# Mutational analysis of an antibody Fv against Staphylococcus aureus UPF0358 protein MW0995

Target, MW0995: MAKQATMKNAALKQLTKDADEILHLIKVQLDNLTLPSCPLYEEVLDTQMFGLQKEVDFAVKLGLVDREDGKQIMLRLEKELSKLHEAFTLV

Starting Fv, with heavy (HC) and light (LC) chains each numbered sequentially: VH: QVQLQQWGAGLLKPSETLSLTCAVYGGRSRSTVWSWIRQPPGKGLEWIGEIMHFGSGKYNPSLKSRVTMSVDTSKNQFSLKVSSVTAADTAVYFCARSGFLSVFGKVWGKGTTVTVSS VL: QSVLTQPPSASGTPGQRVSISCSGSSSNIERRRVWWYQQLPGTAPKLLIFLNSFRPSGVPDRFSGSKSGTSASLAISGLRSEDEADYYCAAYDSSTKVHVFGTGTKVTVL

In silico complex, binder last:
Amino acid sequence: MAKQATMKNAALKQLTKDADEILHLIKVQLDNLTLPSCPLYEEVLDTQMFGLQKEVDFAVKLGLVDREDGKQIMLRLEKELSKLHEAFTLV
Amino acid sequence: QVQLQQWGAGLLKPSETLSLTCAVYGGRSRSTVWSWIRQPPGKGLEWIGEIMHFGSGKYNPSLKSRVTMSVDTSKNQFSLKVSSVTAADTAVYFCARSGFLSVFGKVWGKGTTVTVSS
Amino acid sequence: QSVLTQPPSASGTPGQRVSISCSGSSSNIERRRVWWYQQLPGTAPKLLIFLNSFRPSGVPDRFSGSKSGTSASLAISGLRSEDEADYYCAAYDSSTKVHVFGTGTKVTVL
Repeated sequence: MAKQATMKNAALKQLTKDADEILHLIKVQLDNLTLPSCPLYEEVLDTQMFGLQKEVDFAVKLGLVDREDGKQIMLRLEKELSKLHEAFTLV
Repeated sequence: QVQLQQWGAGLLKPSETLSLTCAVYGGRSRSTVWSWIRQPPGKGLEWIGEIMHFGSGKYNPSLKSRVTMSVDTSKNQFSLKVSSVTAADTAVYFCARSGFLSVFGKVWGKGTTVTVSS
Repeated sequence: QSVLTQPPSASGTPGQRVSISCSGSSSNIERRRVWWYQQLPGTAPKLLIFLNSFRPSGVPDRFSGSKSGTSASLAISGLRSEDEADYYCAAYDSSTKVHVFGTGTKVTVL
């Protein structure tokens, strides 16, 4: 139905917005990381990723977001996190 | 405290597929890096590859065509498969885990001995 | 190229200082941080040094790491019999985008 499709679109857009906020934090850290010896930063980003995963899980359980679309949201963040992980090895 | 437990078939014939699994206990895994490393008898360590929770990964180019790594997110388990094994794949295989700001895992499994017979 | 070269062996008497070199290249050690692992016989490797020179909790301060140019070094001061093990350096290699272990050094306590 058109209203149910609109609700699904709204849910996916909201999750994407939430993901973009975390993506911004990762990119800011990537641009300003001089010493990756701050365990608090790792814990903060891990907590943010965990929170978003819970939002995605909820939306999938309610049928508002396909499981694959939810996985792609998380994977996009993980790809940026992988860049941060790689940058951690720089002098 | 995070601990790793690993298992899989230890004796294979040439051309079979090696399949190993590593389970993580304690802690979250959303932002962790899981690695596989192997050590042939009497030789040094060789990095096989690494994978993150949602499937982002890198593989040693010398092994990439034969290696598949995967994550079972519901069980916090990750697996290694090496296809078309030969005697050169005989080794102790280790899994290792790290946070995304730590390279080469602080925590290692105890190893699984894999022998490829002739 | 994607190989970190270590001497195959090193030895010393108790109390001496032993140094282990790790020779790499501009695509790894020069621009990347170095890890060191200790592997006691029959066991999994244990992280000894990370980020060139930092020690994890529980690693004695007689273990120290450094790097210069394309080479890194692990030093063991006050050598003890329990230090008899294999030692591996490790670094990320940006040209192949993989982690590379050194060839390994067996330390013998005489």

All structures and binding outcomes are computational estimates, and none has been measured.

## Round 1

LC p.Arg33Tyr is predicted to be tolerated, without gain. An aromatic ring replaces a positive charge in CDR-L1, but neither version can be placed reliably on the target. The starting design remains the reference, the best design so far.

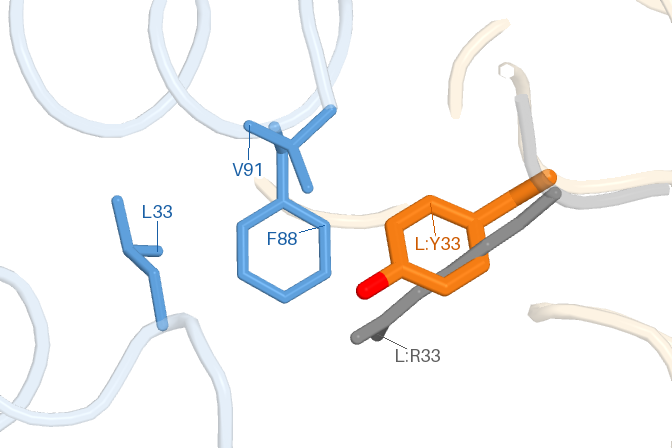
LC p.Arg33Tyr, with the old side chain gray, the new one orange, and target Leu33, Phe88 and Val91 blue. Dashes in these pictures mark polar contacts in a single prediction; the text goes by what most predictions agree on, which may be fewer bonds.

## Round 2

Computed binding goes down with HC p.Phe100Glu, which is discarded. Exchanging a CDR-H3 ring for a carboxylate may remove useful hydrophobic surface, although no dependable pose supports that inference.

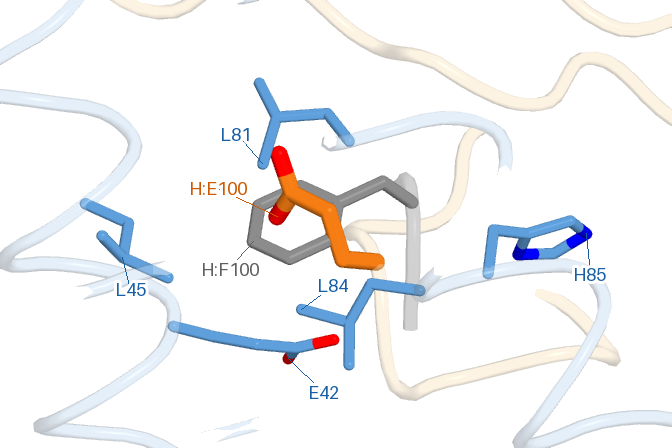
HC p.Phe100Glu with target Glu42, Leu45, Leu81, Leu84 and His85.

## Round 3

HC p.Phe54Tyr + p.Leu101Lys leaves computed binding about level, and the reference stands. CDR-H2 gains a hydroxyl and CDR-H3 a positive charge, but their partners remain uncertain.

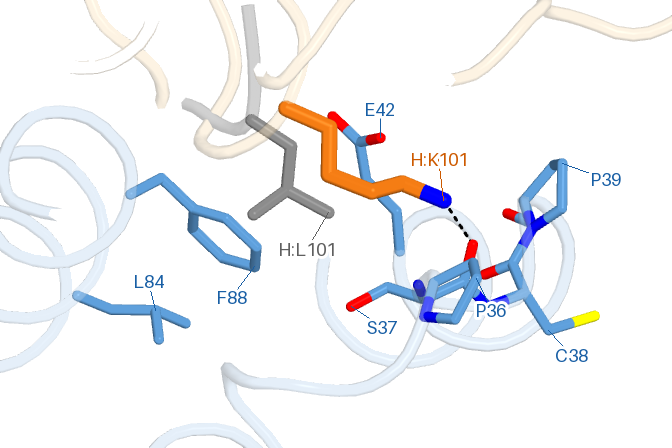
HC p.Leu101Lys with target Ser37, Glu42, Leu84 and Phe88.

## Round 4

HC p.Arg30Phe + HC p.Ser31Lys + LC p.Arg33Tyr is predicted to be damaging and is dropped. Two arginines become aromatic and CDR-H1 gains a lysine. The pose is too uncertain to explain the loss.

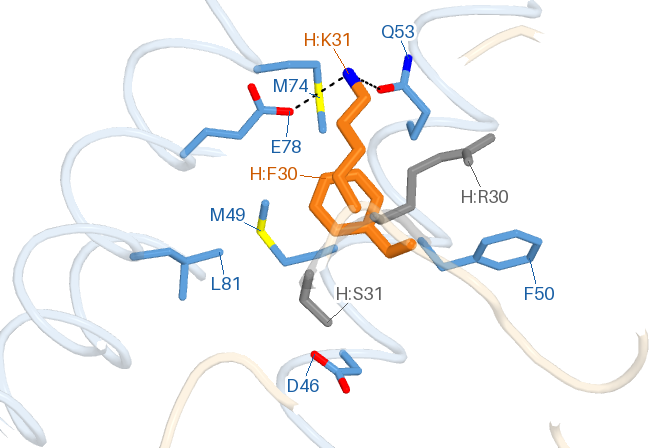
HC p.Arg30Phe + p.Ser31Lys with target Asp46, Met49, Phe50 and Met74.

## Round 5

HC p.Phe54Ile is predicted to be slightly advantageous and enters the reference. The complex now has a credible pose, with the CDR-H2 isoleucine against target Leu75 and Glu78. A smaller, branched side chain may fit this helical surface better than a ring.

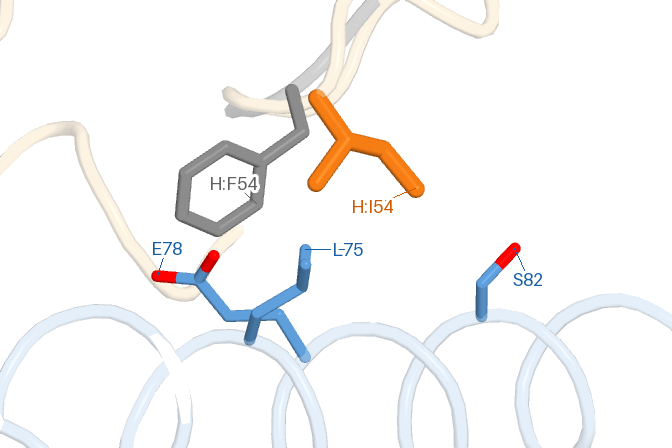
HC p.Phe54Ile with target Leu75, Glu78 and Ser82.

## Round 6

With LC p.His99Trp, computed binding goes down slightly, so histidine stays. This CDR-L3 residue has no consistent target contact in the reference, and the bulkier variant cannot be placed reliably, leaving the cause unclear.

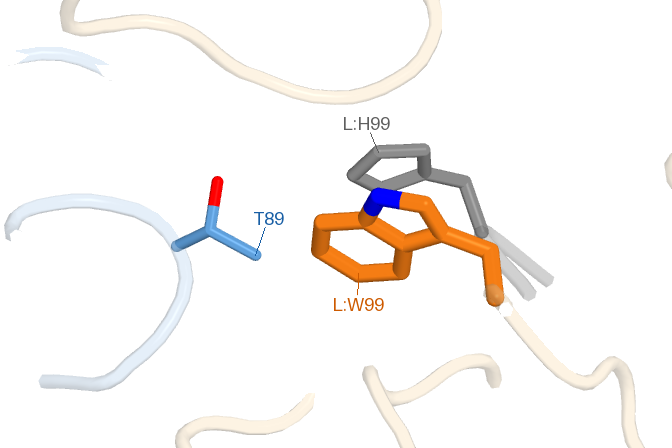
LC p.His99Trp with target Thr89.

## Round 7

LC p.Arg32Ser + p.Arg33Tyr is predicted to be tolerated but is not adopted. In the reference, LC Arg32 hydrogen-bonds to the backbone of target Thr89 and Leu90, and LC Arg33 to that of target Leu33. The variant's pose is uncertain, so any compensating contacts are unknown.

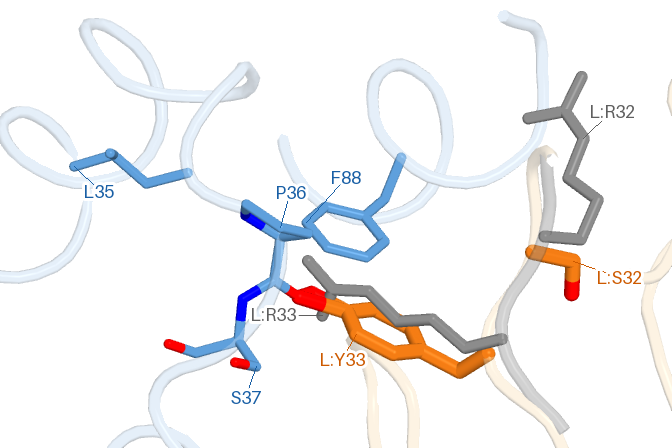
LC p.Arg32Ser + p.Arg33Tyr with target Leu35, Pro36, Ser37 and Phe88.

## Round 8

HC p.Arg30Phe + p.Ile54Leu is predicted to destabilize the complex and is rejected. HC Arg30 had supplied a salt bridge to target Glu78 and a hydrogen bond to Gln53. Phenylalanine's side chain can form neither, but the variant lacks a reliable pose, and reshaping HC residue 54 may also contribute.

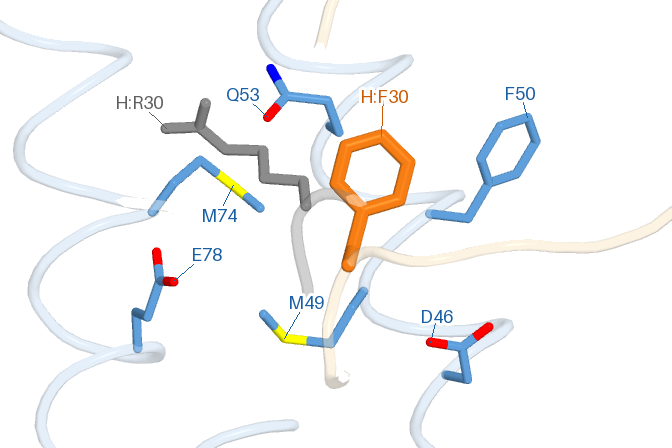
HC p.Arg30Phe with target Met49, Phe50, Gln53 and Glu78.

## Round 9

HC p.Arg28Ser is predicted to be neutral, leaving the reference unchanged. The CDR-H1 arginine rests on target Phe50, whereas serine hydrogen-bonds to target Gln53. With other contacts also shifting, the exchange appears roughly even.

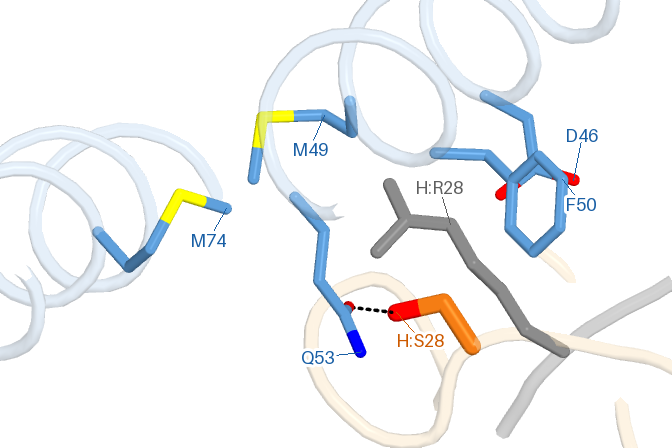
HC p.Arg28Ser with target Phe50 and Gln53.

## Round 10

The HC p.Arg30Phe + p.Ser31Lys variant is predicted to bind more tightly and becomes the reference. HC residue 30 gives up its salt bridge to target Glu78, but now lies against Asp46, Met49, Phe50, Met74 and Glu78, with its backbone hydrogen-bonded to Asp46. HC residue 31 leaves target Met49 and only grazes Asp46.

Covering the methionine and phenylalanine patch with a ring plausibly helps. However, HC Phe30 also features in the losses of rounds 4 and 8, so any benefit seems to depend on the accompanying residues.

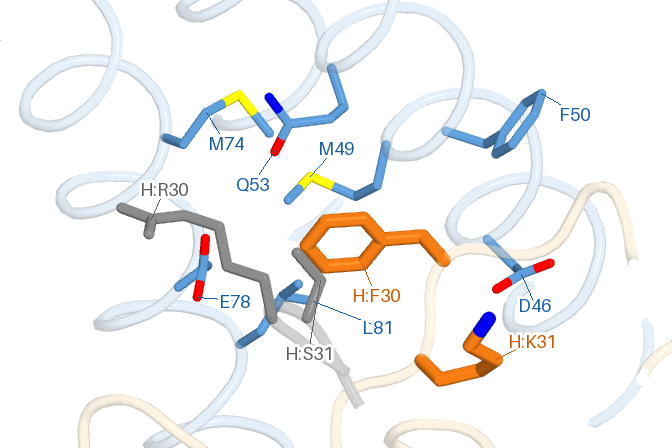
HC p.Arg30Phe + p.Ser31Lys with target Asp46, Met49, Phe50, Met74 and Glu78.

## Round 11

Computed binding holds steady with HC p.Leu101Phe, and leucine is retained. Both residues contact target Gln29, Glu42, Leu84 and Phe88. The ring also reaches Leu40 and Tyr41, but a backbone hydrogen bond to Glu42 and some packing by neighbouring HC Phe100 disappear, perhaps cancelling the gain.

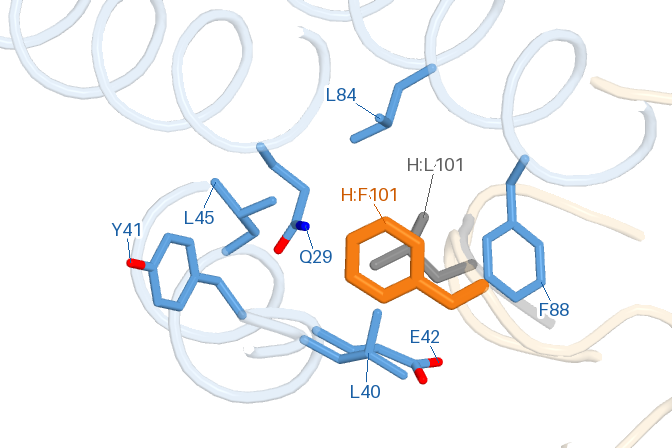
HC p.Leu101Phe with target Leu40, Tyr41, Glu42 and Phe88.

## Round 12

HC p.Ser29Tyr + p.Gly99Arg + p.Ser102Tyr is predicted to be tolerated, and the reference stands. HC Tyr29 trades serine's hydrogen bond to target Asp46 for contacts around Met49, Phe50 and Glu78. HC Arg99 pairs with target Asp46, and HC Tyr102 meets target Glu42. Meanwhile HC Phe30 loses its backbone bond and its contact with target Met49, suggesting that adjacent rings compete for one patch.

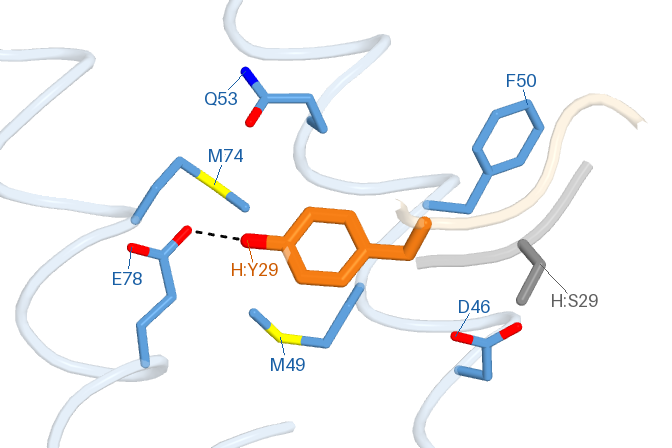
HC p.Ser29Tyr with target Met49, Phe50, Met74 and Glu78.

## Round 13

HC p.Ile54Leu + p.Ser56Thr is predicted to stabilize the complex, and both mutations are carried forward. Where isoleucine touched target Glu78 and Lys79, leucine lies against Met74, Leu75 and Glu78. HC Ser56 had no lasting contact, whereas threonine meets target Lys79 and hydrogen-bonds to Glu78, as do the backbones of both new residues. Surrounding this carboxylate with donors probably helps, although neither mutation is tested alone.

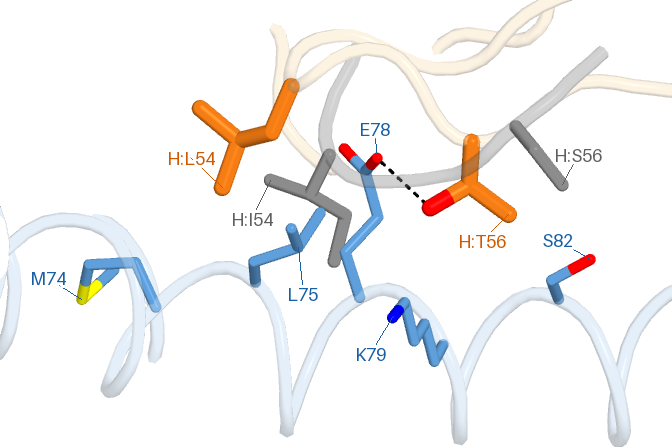
HC p.Ile54Leu + p.Ser56Thr with target Met74, Leu75, Glu78 and Lys79.

## Round 14

Computed binding goes down sharply with LC p.Arg32Ser + p.Arg33Met, which is discarded. The arginines had covered target Phe88 to Val91. Their replacements hydrogen-bond to the target Thr89 backbone, and methionine reaches Leu35, but they no longer touch Phe88, Leu90 or Val91. Reduced coverage of this tail may matter, as may contacts lost by HC Phe30. The same serine was tolerated beside tyrosine in round 7.

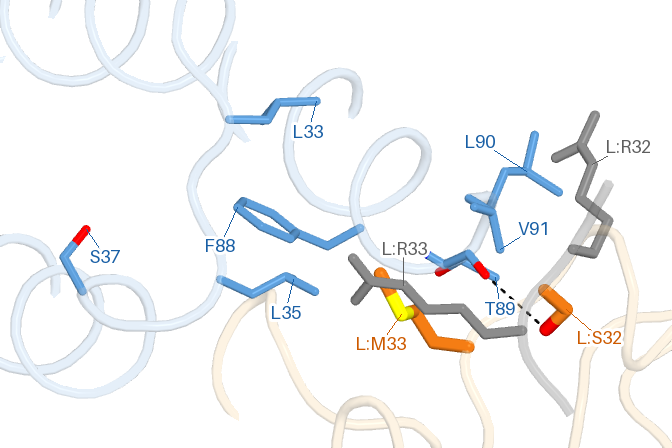
LC p.Arg32Ser + p.Arg33Met with target Leu35 and Phe88 to Val91.

## Round 15

HC p.Val33Gln + p.Glu50Tyr + p.Leu54Arg is predicted to be severely damaging and is rejected. Local contacts explain little: HC residues 33 and 50 still meet target His85, and HC Arg54 keeps leucine's partners. The cost may come from placing a charge beside target Met74 and Leu75, or from HC Phe30 losing target Met49 and Phe50.

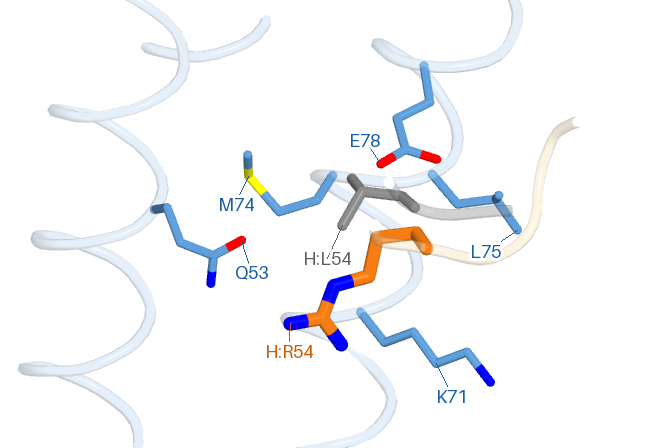
HC p.Leu54Arg with target Lys71, Met74, Leu75 and Glu78.

## Round 16

The HC p.Phe30Arg + p.Phe100Leu variant is predicted to bind far more weakly, so both rings stay. Arginine abandons the hydrophobic patch for a hydrogen bond to target Thr47. Leucine preserves the backbone bonds to target Glu42 and His85, but loses packing against them, Leu45 and Leu84. Lost aromatic surface at either site could account for the decline.

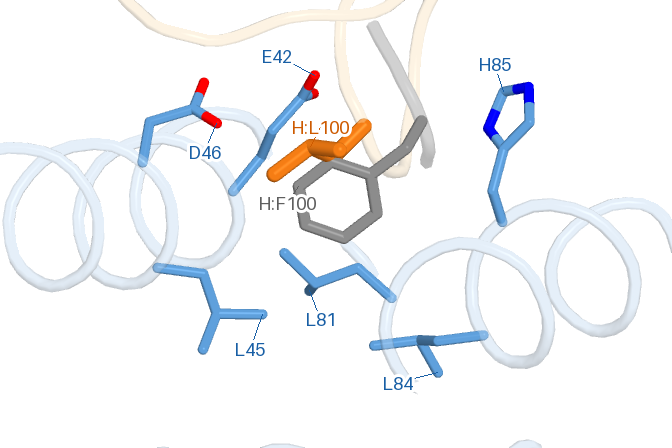
HC p.Phe100Leu with target Glu42, Leu45, Leu81, Leu84 and His85.

## Round 17

HC p.Ser29Asn + p.Phe30Met is predicted to destabilize the complex greatly and is dropped. HC residue 29 loses only a marginal contact with target Asp46. Methionine retains target Met49 and Gln53 but loses Phe50, Met74 and the backbone bond to Asp46, suggesting that a flexible hydrophobic chain substitutes poorly for the ring.

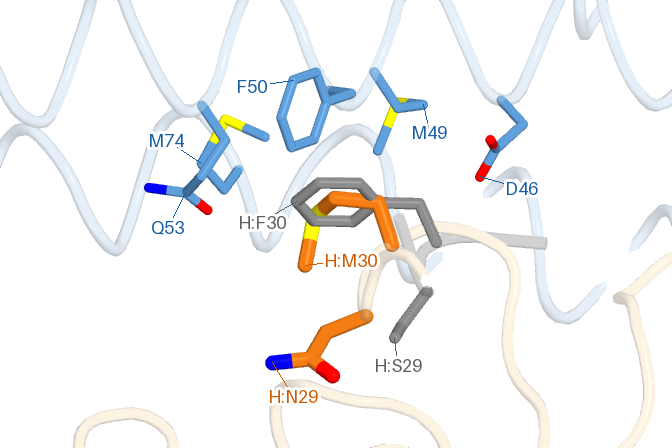
HC p.Ser29Asn + p.Phe30Met with target Asp46, Met49, Phe50 and Met74.

## Round 18

Computed binding goes up with LC p.Arg33Tyr + p.Leu51Phe + p.His99Trp, giving a new reference. LC residue 33 shifts from target Phe88 and Val91 to lie along Thr89 to Val91, with a main-chain hydrogen bond to Thr89. LC Phe51 keeps target Phe88 and adds Pro36, while LC Trp99 reaches target Thr89, which histidine did not.

The rings may jointly enclose the target's tail, which LC Trp35 now also contacts. No single mutation can be credited, and neither the tyrosine nor the tryptophan helped alone on earlier backgrounds.

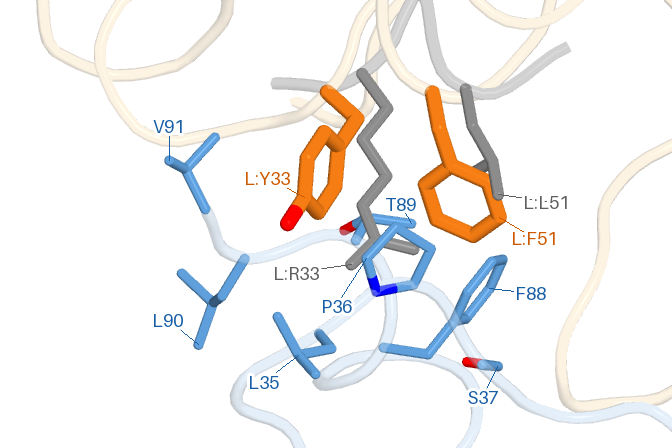
LC p.Arg33Tyr + p.Leu51Phe with target Pro36 and Phe88 to Val91.

## Round 19

HC p.His53Met is predicted to be damaging, and histidine is kept. Both CDR-H2 residues bond to target Glu78 through their backbone, so direct contacts do not explain the result. The effect may be indirect, since LC Trp35 loses target Phe88 and LC Phe51 loses target Pro36.

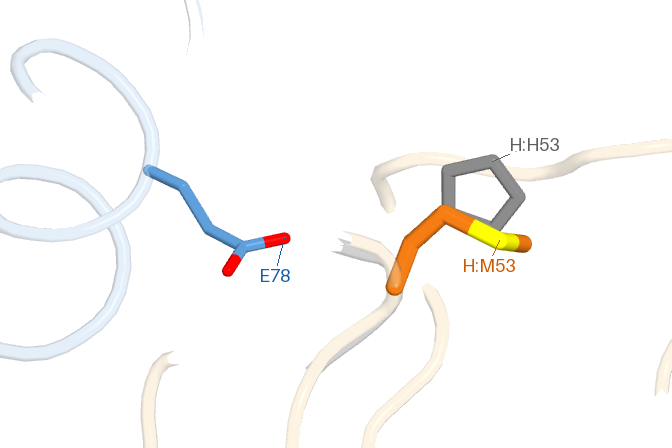
HC p.His53Met with target Glu78.

## Final design and target preferences

The best design is the round 18 reference, carrying HC p.Arg30Phe + p.Ser31Lys + p.Phe54Leu + p.Ser56Thr and LC p.Arg33Tyr + p.Leu51Phe + p.His99Trp. It is predicted to bind far more tightly than the starting Fv, with moderate confidence in the modelled interface.

Final Fv: VH: QVQLQQWGAGLLKPSETLSLTCAVYGGRSFKTVWSWIRQPPGKGLEWIGEIMHLGTGKYNPSLKSRVTMSVDTSKNQFSLKVSSVTAADTAVYFCARSGFLSVFGKVWGKGTTVTVSS VL: QSVLTQPPSASGTPGQRVSISCSGSSSNIERRYVWWYQQLPGTAPKLLIFFNSFRPSGVPDRFSGSKSGTSASLAISGLRSEDEADYYCAAYDSSTKVWVFGTGTKVTVL

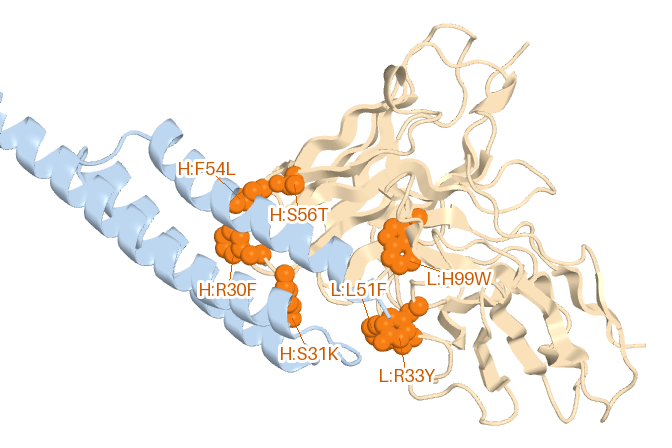
The final complex, with the target pale blue, the binder pale orange and mutated side chains as orange spheres.

The predictions favor aromatic residues on two hydrophobic patches: HC Phe30 on target Met49, Phe50 and Met74, and HC Phe100 on target Leu45, Leu81 and Leu84. An aliphatic residue at HC 54 appears to suit target Leu75. Nearby acids are met by donors or positive charges, with target Glu78 held by HC Thr56 and the CDR-H2 backbone, Glu43 by HC Lys31, and Glu86 by HC Lys58. Around target Pro36 and Phe88 to Val91, the favored combination is LC Tyr33, Phe51 and Trp99, alongside LC Arg32 and Trp35.

The predictions disfavor glutamate at HC 100, methionine at HC 53, and combinations that remove either anchoring phenylalanine, put arginine at HC 54 or pair LC Ser32 with Met33. Extra bulk beside the anchors brings no computed gain, and a mutation that is unhelpful in one background can belong to a favorable set in another.